Side-chain substitutions in a minibinder against branched-chain alpha-keto acid dehydrogenase

The target is branched-chain alpha-keto acid dehydrogenase from Sporomusaceae, possibly a single domain of it.

Target sequence: MGYLFVYGTLMRGCSNHSILEPYILSLRSAAVQGQIWYLPEGYPMLFAGNSQVYGELVQCCDEQEALSQLDELEEYYGHGHDNNFYERTLALATDLAGLTYNAWVYQCPADKEAVMKAQGILISSGDWRKFSTEFCK

Starting binder sequence: MKVSESELRILRRMKKRMEERKERSGSGNEFYHLVIWAEVFKDNKELAEAYLEILGENLTEEELERLREIVESQ

Computed backbone of the complex, before any changes:
């Protein structure tokens, strides 16, 4: 029923993908508008921006359980909570056929963008898989 | 050592996330991740020393020596 957009360690072949595997009904390439930054913690974070961020659109079974697992991973405690590391919101994801979907995404809390960018490295390509693979060569 | 509380929090989060990835997927590409941040931190001597101390706890002697060489490079 519900859609997730994932752009980092939850993607196929990435370190946390197994957390999603029980919930995947379908998975395909997609993009959202924004930019991603590589954090000291070892994963990307989505920020507002006018570029493309490439990732995967995941249709979930048992969406509430999937989100409960991901909220714990991403340290999301509820909308606007001061202790959120990621905020969870809806974004428009566009698949390769050009169709758009409202999908849950984890992104930088709006009030923390400057602080987090000061600690991170811009991934100018918008493509975590490409970025992380280059470091593995 | 005169690193800020926010810097120490970052270093501790780095260590925690590294440990979690090792448990989940074994000894993946963690060392390459650490090389990247060593290059970033080396311009702040106190931060770089805290980085080596905190993250070095989970490293082999060879890995730590390689990171130290980066931190001490000009």
């Amino acid at each position: 029923m519900g859609y997730l957009f994932v752009y980092g360690t939850l993607m196929r072949g990435c370190s946390n993908h197994s957390i999603l595997e029980p919930y995947i009904l379908s998975l395909r390439s997609a993009a959202v508008q924004g930019q991603i930054w590589y954090l000291p913690e070892g994963y990307p974070m989505l920020f507002a921006g006018n570029s493309q961020v490439y990732g995967e659109l995941v249709q979930c079974c048992d969406e509430q359980e999937a989100l409960s697992q991901l909220d714990e991973l991403e340290e999301y405690y509820g909308h606007g909570h001061d202790n959120n590391f990621y905020e969870r919101t809806l974004a428009l994801a566009t698949d390769l056929a050009g169709l758009t979907y409202n999908a849950w995404v984890y992104q930088c809390p709006a009030d923390k963008e400057a602080v987090m960018k000061a600690q991170g490295i811009l991934i100018s390509s918008g493509d975590w898989r490409k970025f992380s693979t280059e470091f593995c060569k | 050592m005169k690193v800020s509380e926010s810097e120490l929090r970052i270093l501790r989060r780095m260590k925690k996330r590294m440990e979690e990835r090792k448990e989940r997927s074994g000894s993946g590409n963690e060392f390459y991740h650490l090389v990247i941040w060593a290059e970033v931190f080396k311009d702040n001597k106190e931060l770089a020393e805290a980085y080596l101390e905190i993250l070095g706890e989970n490293l082999t002697e060879e890995e730590l020596e390689r990171l130290r060489e980066i931190v001490e490079s000009q």

All structures and effects on binding described here are computed, and none has been tested experimentally.

The first mutant, I36L, is predicted to destabilize the complex, leaving the starting design as the incumbent. Ile36, on the binder's second helix, rests against the target's Tyr38 and Phe135. Leucine is equally hydrophobic but branches differently and may fit less well here, although the mutant yields no reliable pose to confirm this.

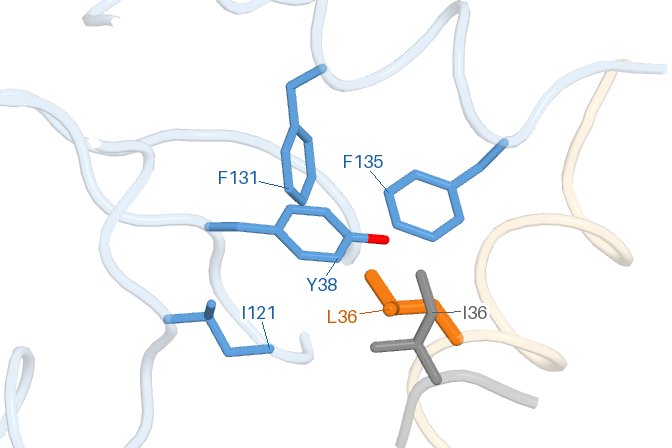
I36L near the target's Tyr38, Ile121 and Phe135, with the old side chain gray, the new one orange and target residues blue. The close-ups each come from a single predicted structure, whose polar contacts are dashed; some don't hold up in repeat predictions, and the text doesn't count them.

With M14H/N29G, predicted affinity is far lower. The binder's Met14, on the first helix, lies against the target's Pro40, while its loop residue Asn29 only grazes the target's Cys136. The binding mode becomes uncertain, and either the rigid imidazole or the more flexible loop could be responsible.

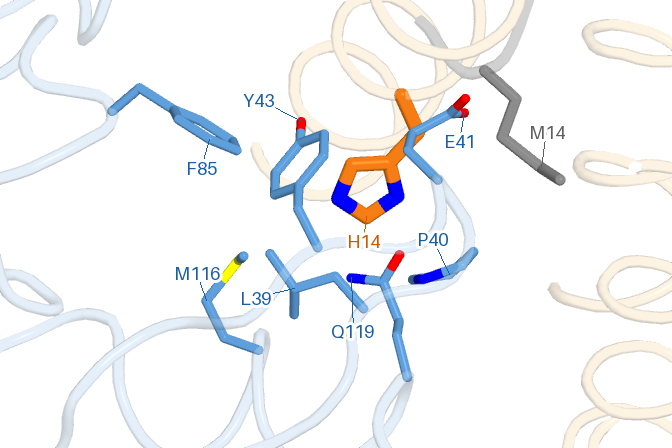
M14H beside the target's Pro40, Glu41 and Tyr43.

R17N makes the modelled interaction much weaker. Arg17 of the binder's first helix lies along the target's Glu41 and Tyr43, hydrogen-bonds to that tyrosine and forms a salt bridge with Glu75. The mutant cannot be placed reliably, but asparagine is probably too short to cover this surface.

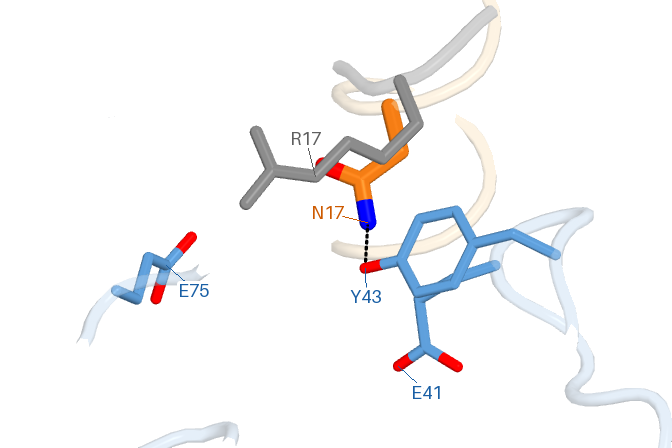
R17N with the target's Glu41, Tyr43 and Glu75.

R13G is likewise far inferior by the score. One helical turn earlier, the binder's Arg13 pairs with the target's Glu41 and Glu75, hydrogen-bonds to Tyr43 and leans on Phe85. Glycine offers neither charge nor packing surface and tends to loosen helices, which may explain why no convincing pose emerges.

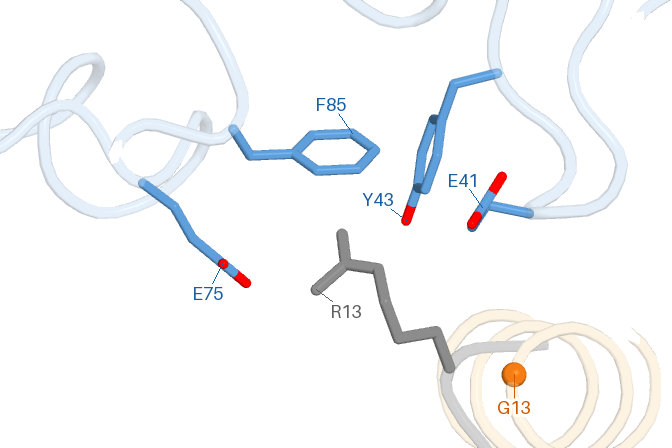
R13G with the target's Glu41, Tyr43, Glu75 and Phe85.

The triple mutant R24Y/N29H/H33L is predicted to bind far more weakly. In the incumbent, Arg24 hydrogen-bonds to the target's Asn16, and His33, on the second helix, hydrogen-bonds to the target's Tyr38 while touching Gly42. Leucine cannot make the latter bond, but with Asn29 also changed and the pose unresolved, no single cause can be assigned.

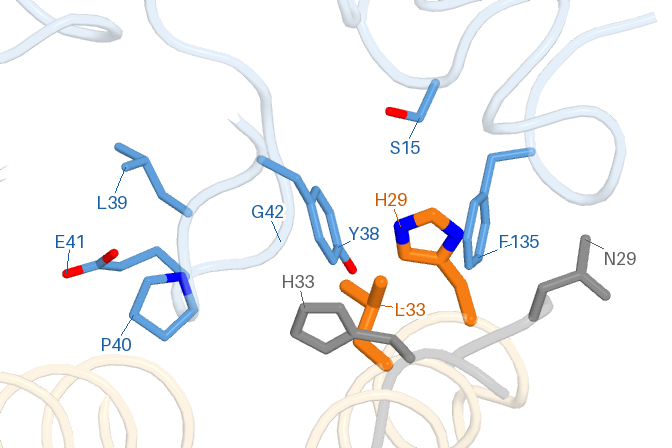
H33L and N29H near the target's Tyr38, Gly42 and Phe135.

H33Q alone is predicted to destabilize the complex severely, again without a dependable pose. Glutamine can form hydrogen bonds, so polarity appears insufficient. The flat histidine ring may both pack against the target's Tyr38 and hold the bonding atom in place.

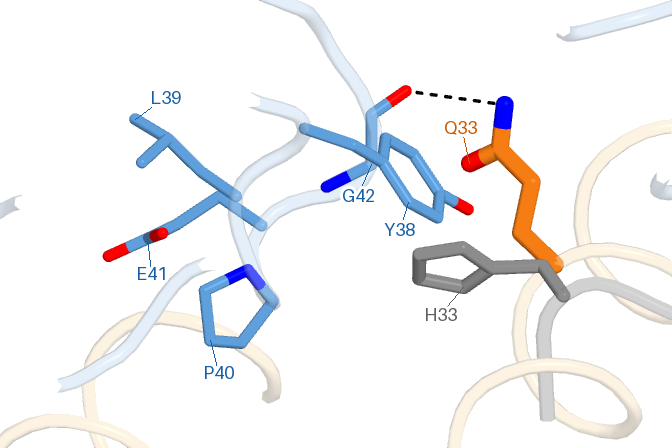
H33Q beside the target's Tyr38 and Gly42.

For I10F/R17L/I36S, the modelled interaction is much weaker. The binder's Ile10 sits against the target's Pro40 and Gln119, where phenylalanine may be too bulky. Leucine also forfeits the polar bonds of Arg17, and serine offers little of the nonpolar surface of Ile36. With no trustworthy pose, these possibilities cannot be separated.

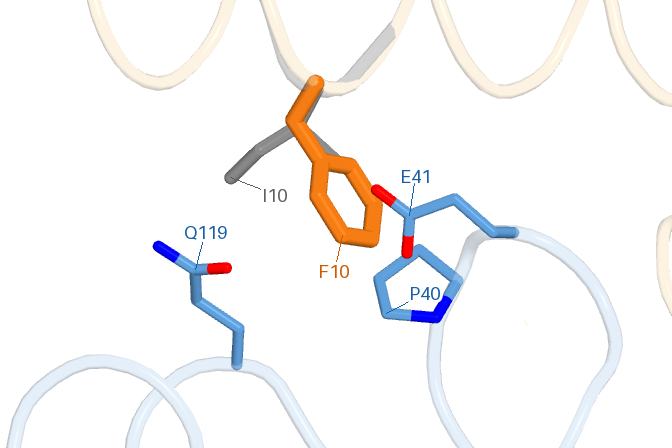
I10F, overlaid on the earlier design's pose, near the target's Pro40, Glu41 and Gln119.

M14H by itself gives a far lower predicted affinity and an uncertain binding mode, so it suffices for a large loss without N29G. Methionine can bend around the target's Pro40, whereas a short, rigid histidine presumably cannot.

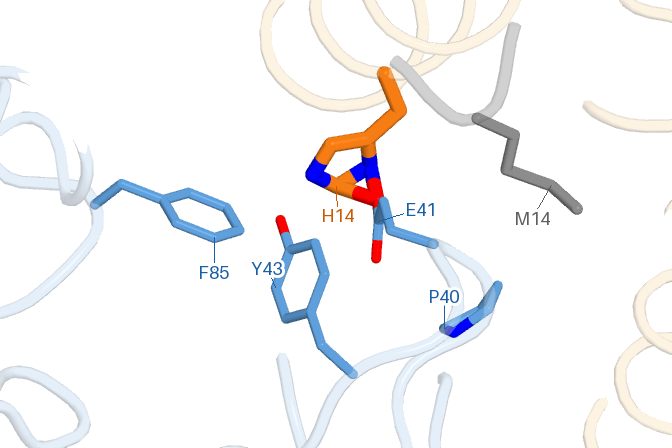
M14H with the target's Pro40, Glu41, Tyr43 and Phe85.

Y32R/I36L/W37F leaves predicted affinity essentially unchanged and is not carried forward. All three positions lie on the binder's second helix. Arg32 rests on the target's Phe135 as tyrosine did, Leu36 adds contact with Ile121, and Phe37 keeps the tryptophan's contacts with Tyr38, Leu39, Pro40 and Ile121 but loses Gly120. Elsewhere, the binder's Val40 reaches the target's Gln119, while Arg17 loses its salt bridge. The penalty of I36L evidently depends on context or is offset here.

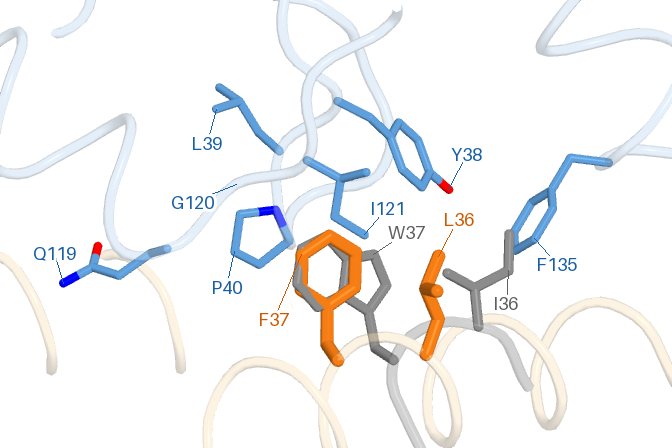
W37F and I36L with the target's Tyr38, Leu39, Pro40, Ile121 and Phe135.

N29L is far inferior by the score. The binder's Asn29 makes only glancing contact with the target's Cys136, and the mutant has no well-defined pose, so the contacts do not explain the loss. Asparagine may help shape the loop.

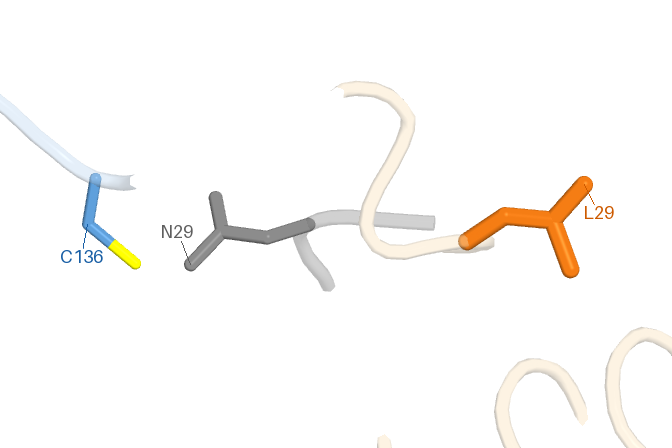
N29L, overlaid on the earlier design's pose, beside the target's Cys136.

S6L/Y51F is predicted to bind far more tightly and becomes the incumbent. The binder's Ser6 had no steady partner, whereas Leu6 lies against Lys112 and Val115 on a target helix. Position 51, on the binder's third helix, makes no steady target contact with either ring. The pose shifts, and the binder's Arg9 gains a salt bridge to the target's Glu75, a hydrogen bond to the Asn83 backbone and contact with Phe85. Some contacts lapse, including the salt bridge of Arg17. The new hydrophobic patch is a plausible cause of the gain, although neither substitution is tested alone.

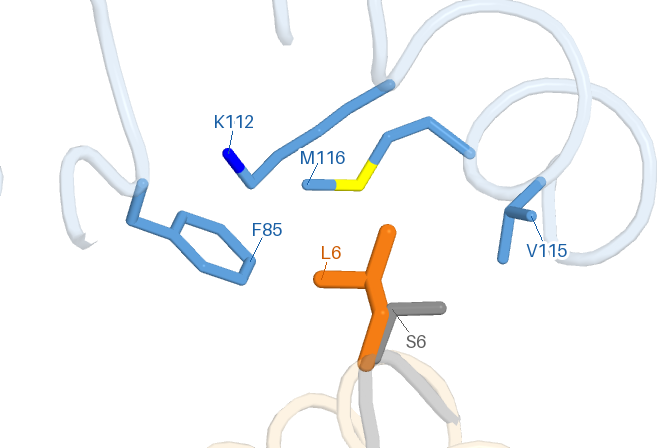
S6L, with the old binder overlaid on the new pose, near the target's Lys112, Val115 and Met116.

L6I/R13M/F41Y lowers predicted affinity sharply. Ile6 leaves the target's Lys112 and Val115, and Met13 still touches Glu41 but cannot form the arginine's salt bridges. On the binder's second helix, Phe41 had rested on the target's Pro40 and Gln119, whereas Tyr41 merely brushes Pro40. The pose moves and Arg9 loses its new contacts, so the damage may well be shared.

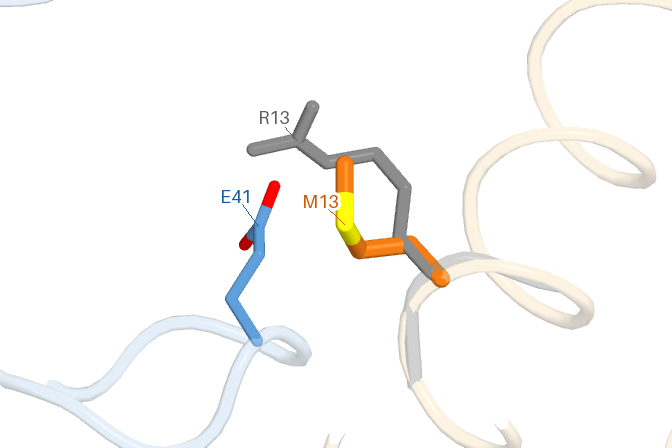
R13M, with the old binder overlaid on the new pose, beside the target's Glu41.

M14Q/R17F/W37F is predicted to stabilize the complex and replaces the incumbent. Gln14, flexible like methionine, stays against the target's Pro40. Phe17 covers Glu41, Gly42 and Tyr43, suggesting that this position needs a large surface more than a charge. The smaller Phe37 gives up the target's Gln119 and Gly120, and the binder's Val40 and Leu47 now reach Gln119. The gain belongs to the three substitutions as a set.

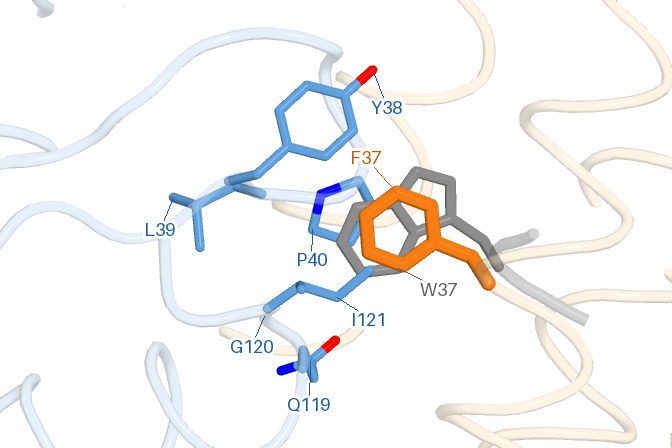
W37F with the target's Tyr38, Leu39, Pro40, Gln119, Gly120 and Ile121.

Under R13Q/F17T/I36Y, the modelled interaction becomes much weaker. Glutamine lacks the charge that pairs the binder's Arg13 with the target's Glu41 and Glu75, threonine is far smaller than Phe17, and tyrosine may crowd the target's Phe135. No credible pose is available to distinguish these effects.

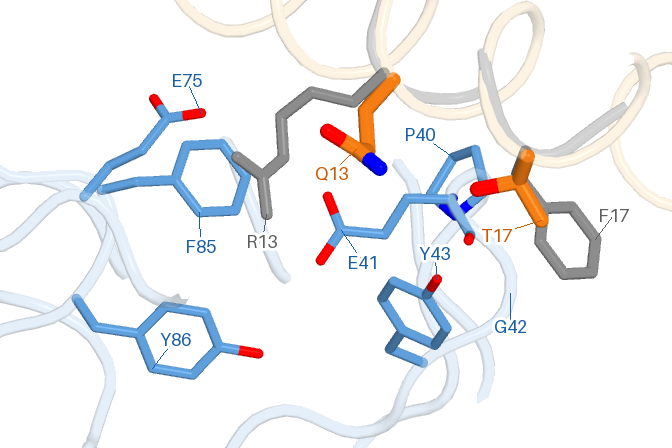
R13Q and F17T, overlaid on the earlier design's pose, near the target's Glu41, Tyr43, Glu75 and Phe85.

Y32R is superior by the score and is carried forward. In the shifted pose, the binder's Tyr32 scarcely meets the target's Phe135, whereas Arg32 hydrogen-bonds to that residue's backbone. The binder's Arg21 also gains a hydrogen bond to the target's Tyr43. This substitution is isolated, and the long reach of its hydrogen-bond donor probably explains the benefit.

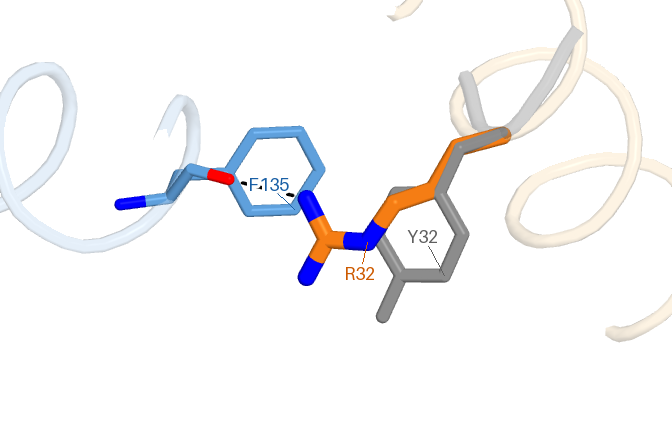
Y32R beside the target's Phe135.

Q14K/R32Y/H33S is predicted to bind far more weakly and is discarded. Lys14 keeps the target's Pro40 and adds Glu41, but Tyr32 surrenders the bond to the Phe135 backbone, and Ser33 loses the hydrogen bond to Tyr38. The binder's Arg21 also lets go of the Glu41 backbone. The single mutants at positions 32 and 33 suggest that both substitutions contribute, while the effect of lysine remains unknown.

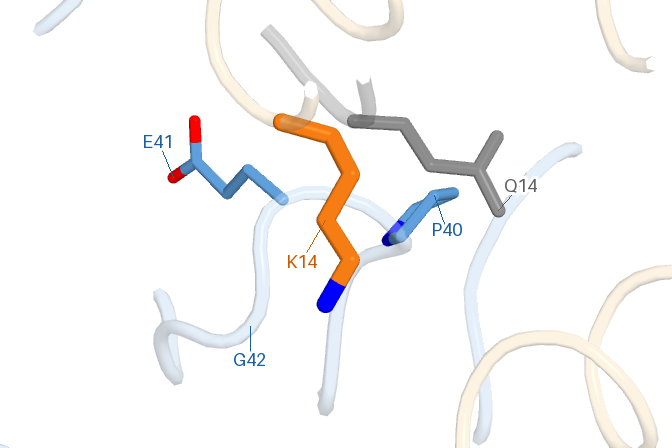
Q14K with the target's Pro40, Glu41 and Gly42.

The best design overall carries S6L/M14Q/R17F/Y32R/W37F/Y51F. Its interface is modelled with confidence, and its predicted affinity is far higher than that of the starting design.

Final binder sequence: MKVSELELRILRRQKKFMEERKERSGSGNEFRHLVIFAEVFKDNKELAEAFLEILGENLTEEELERLREIVESQ

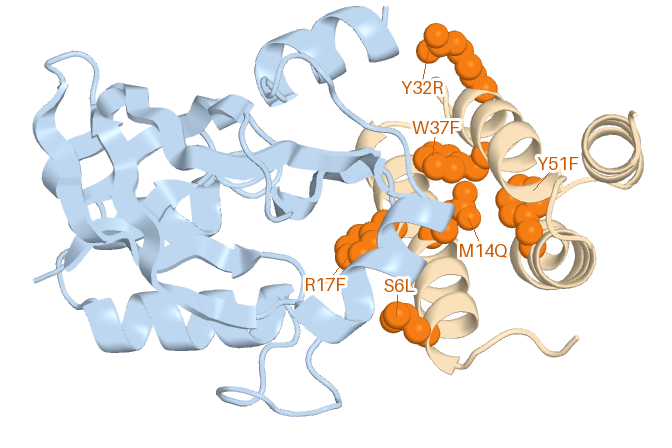
The final complex, with the target pale blue, the binder pale orange and side chains that differ from the start as orange spheres.

The predictions favor a binder whose first two helices surround the target's Tyr38 to Tyr43 segment. On the first helix, they favor arginines at 9 and 13 facing the target's acidic residues and Phe85, leucine at 6 against Lys112 and Val115, and isoleucine at 10 against Pro40 and Gln119. A flexible chain at 14 suits the target's Pro40, and a large one at 17 covers Glu41 and Tyr43, where Arg21 adds hydrogen bonds. On the second helix, they favor arginine at 32 for the target's Phe135 backbone, histidine at 33 for Tyr38, and hydrophobic residues at 36, 37, 40 and 41 across Phe135, Ile121, Pro40 and Gln119. They argue against removing the charge at 13, placing histidine at 14 or a short chain at 17, and replacing His33 or Asn29, which in the final model hydrogen-bonds to the target's Cys136 backbone. The preferences at 6, 9, 10, 21, 37, 40 and 41 are less certain, since they rest on combined substitutions or on contacts alone.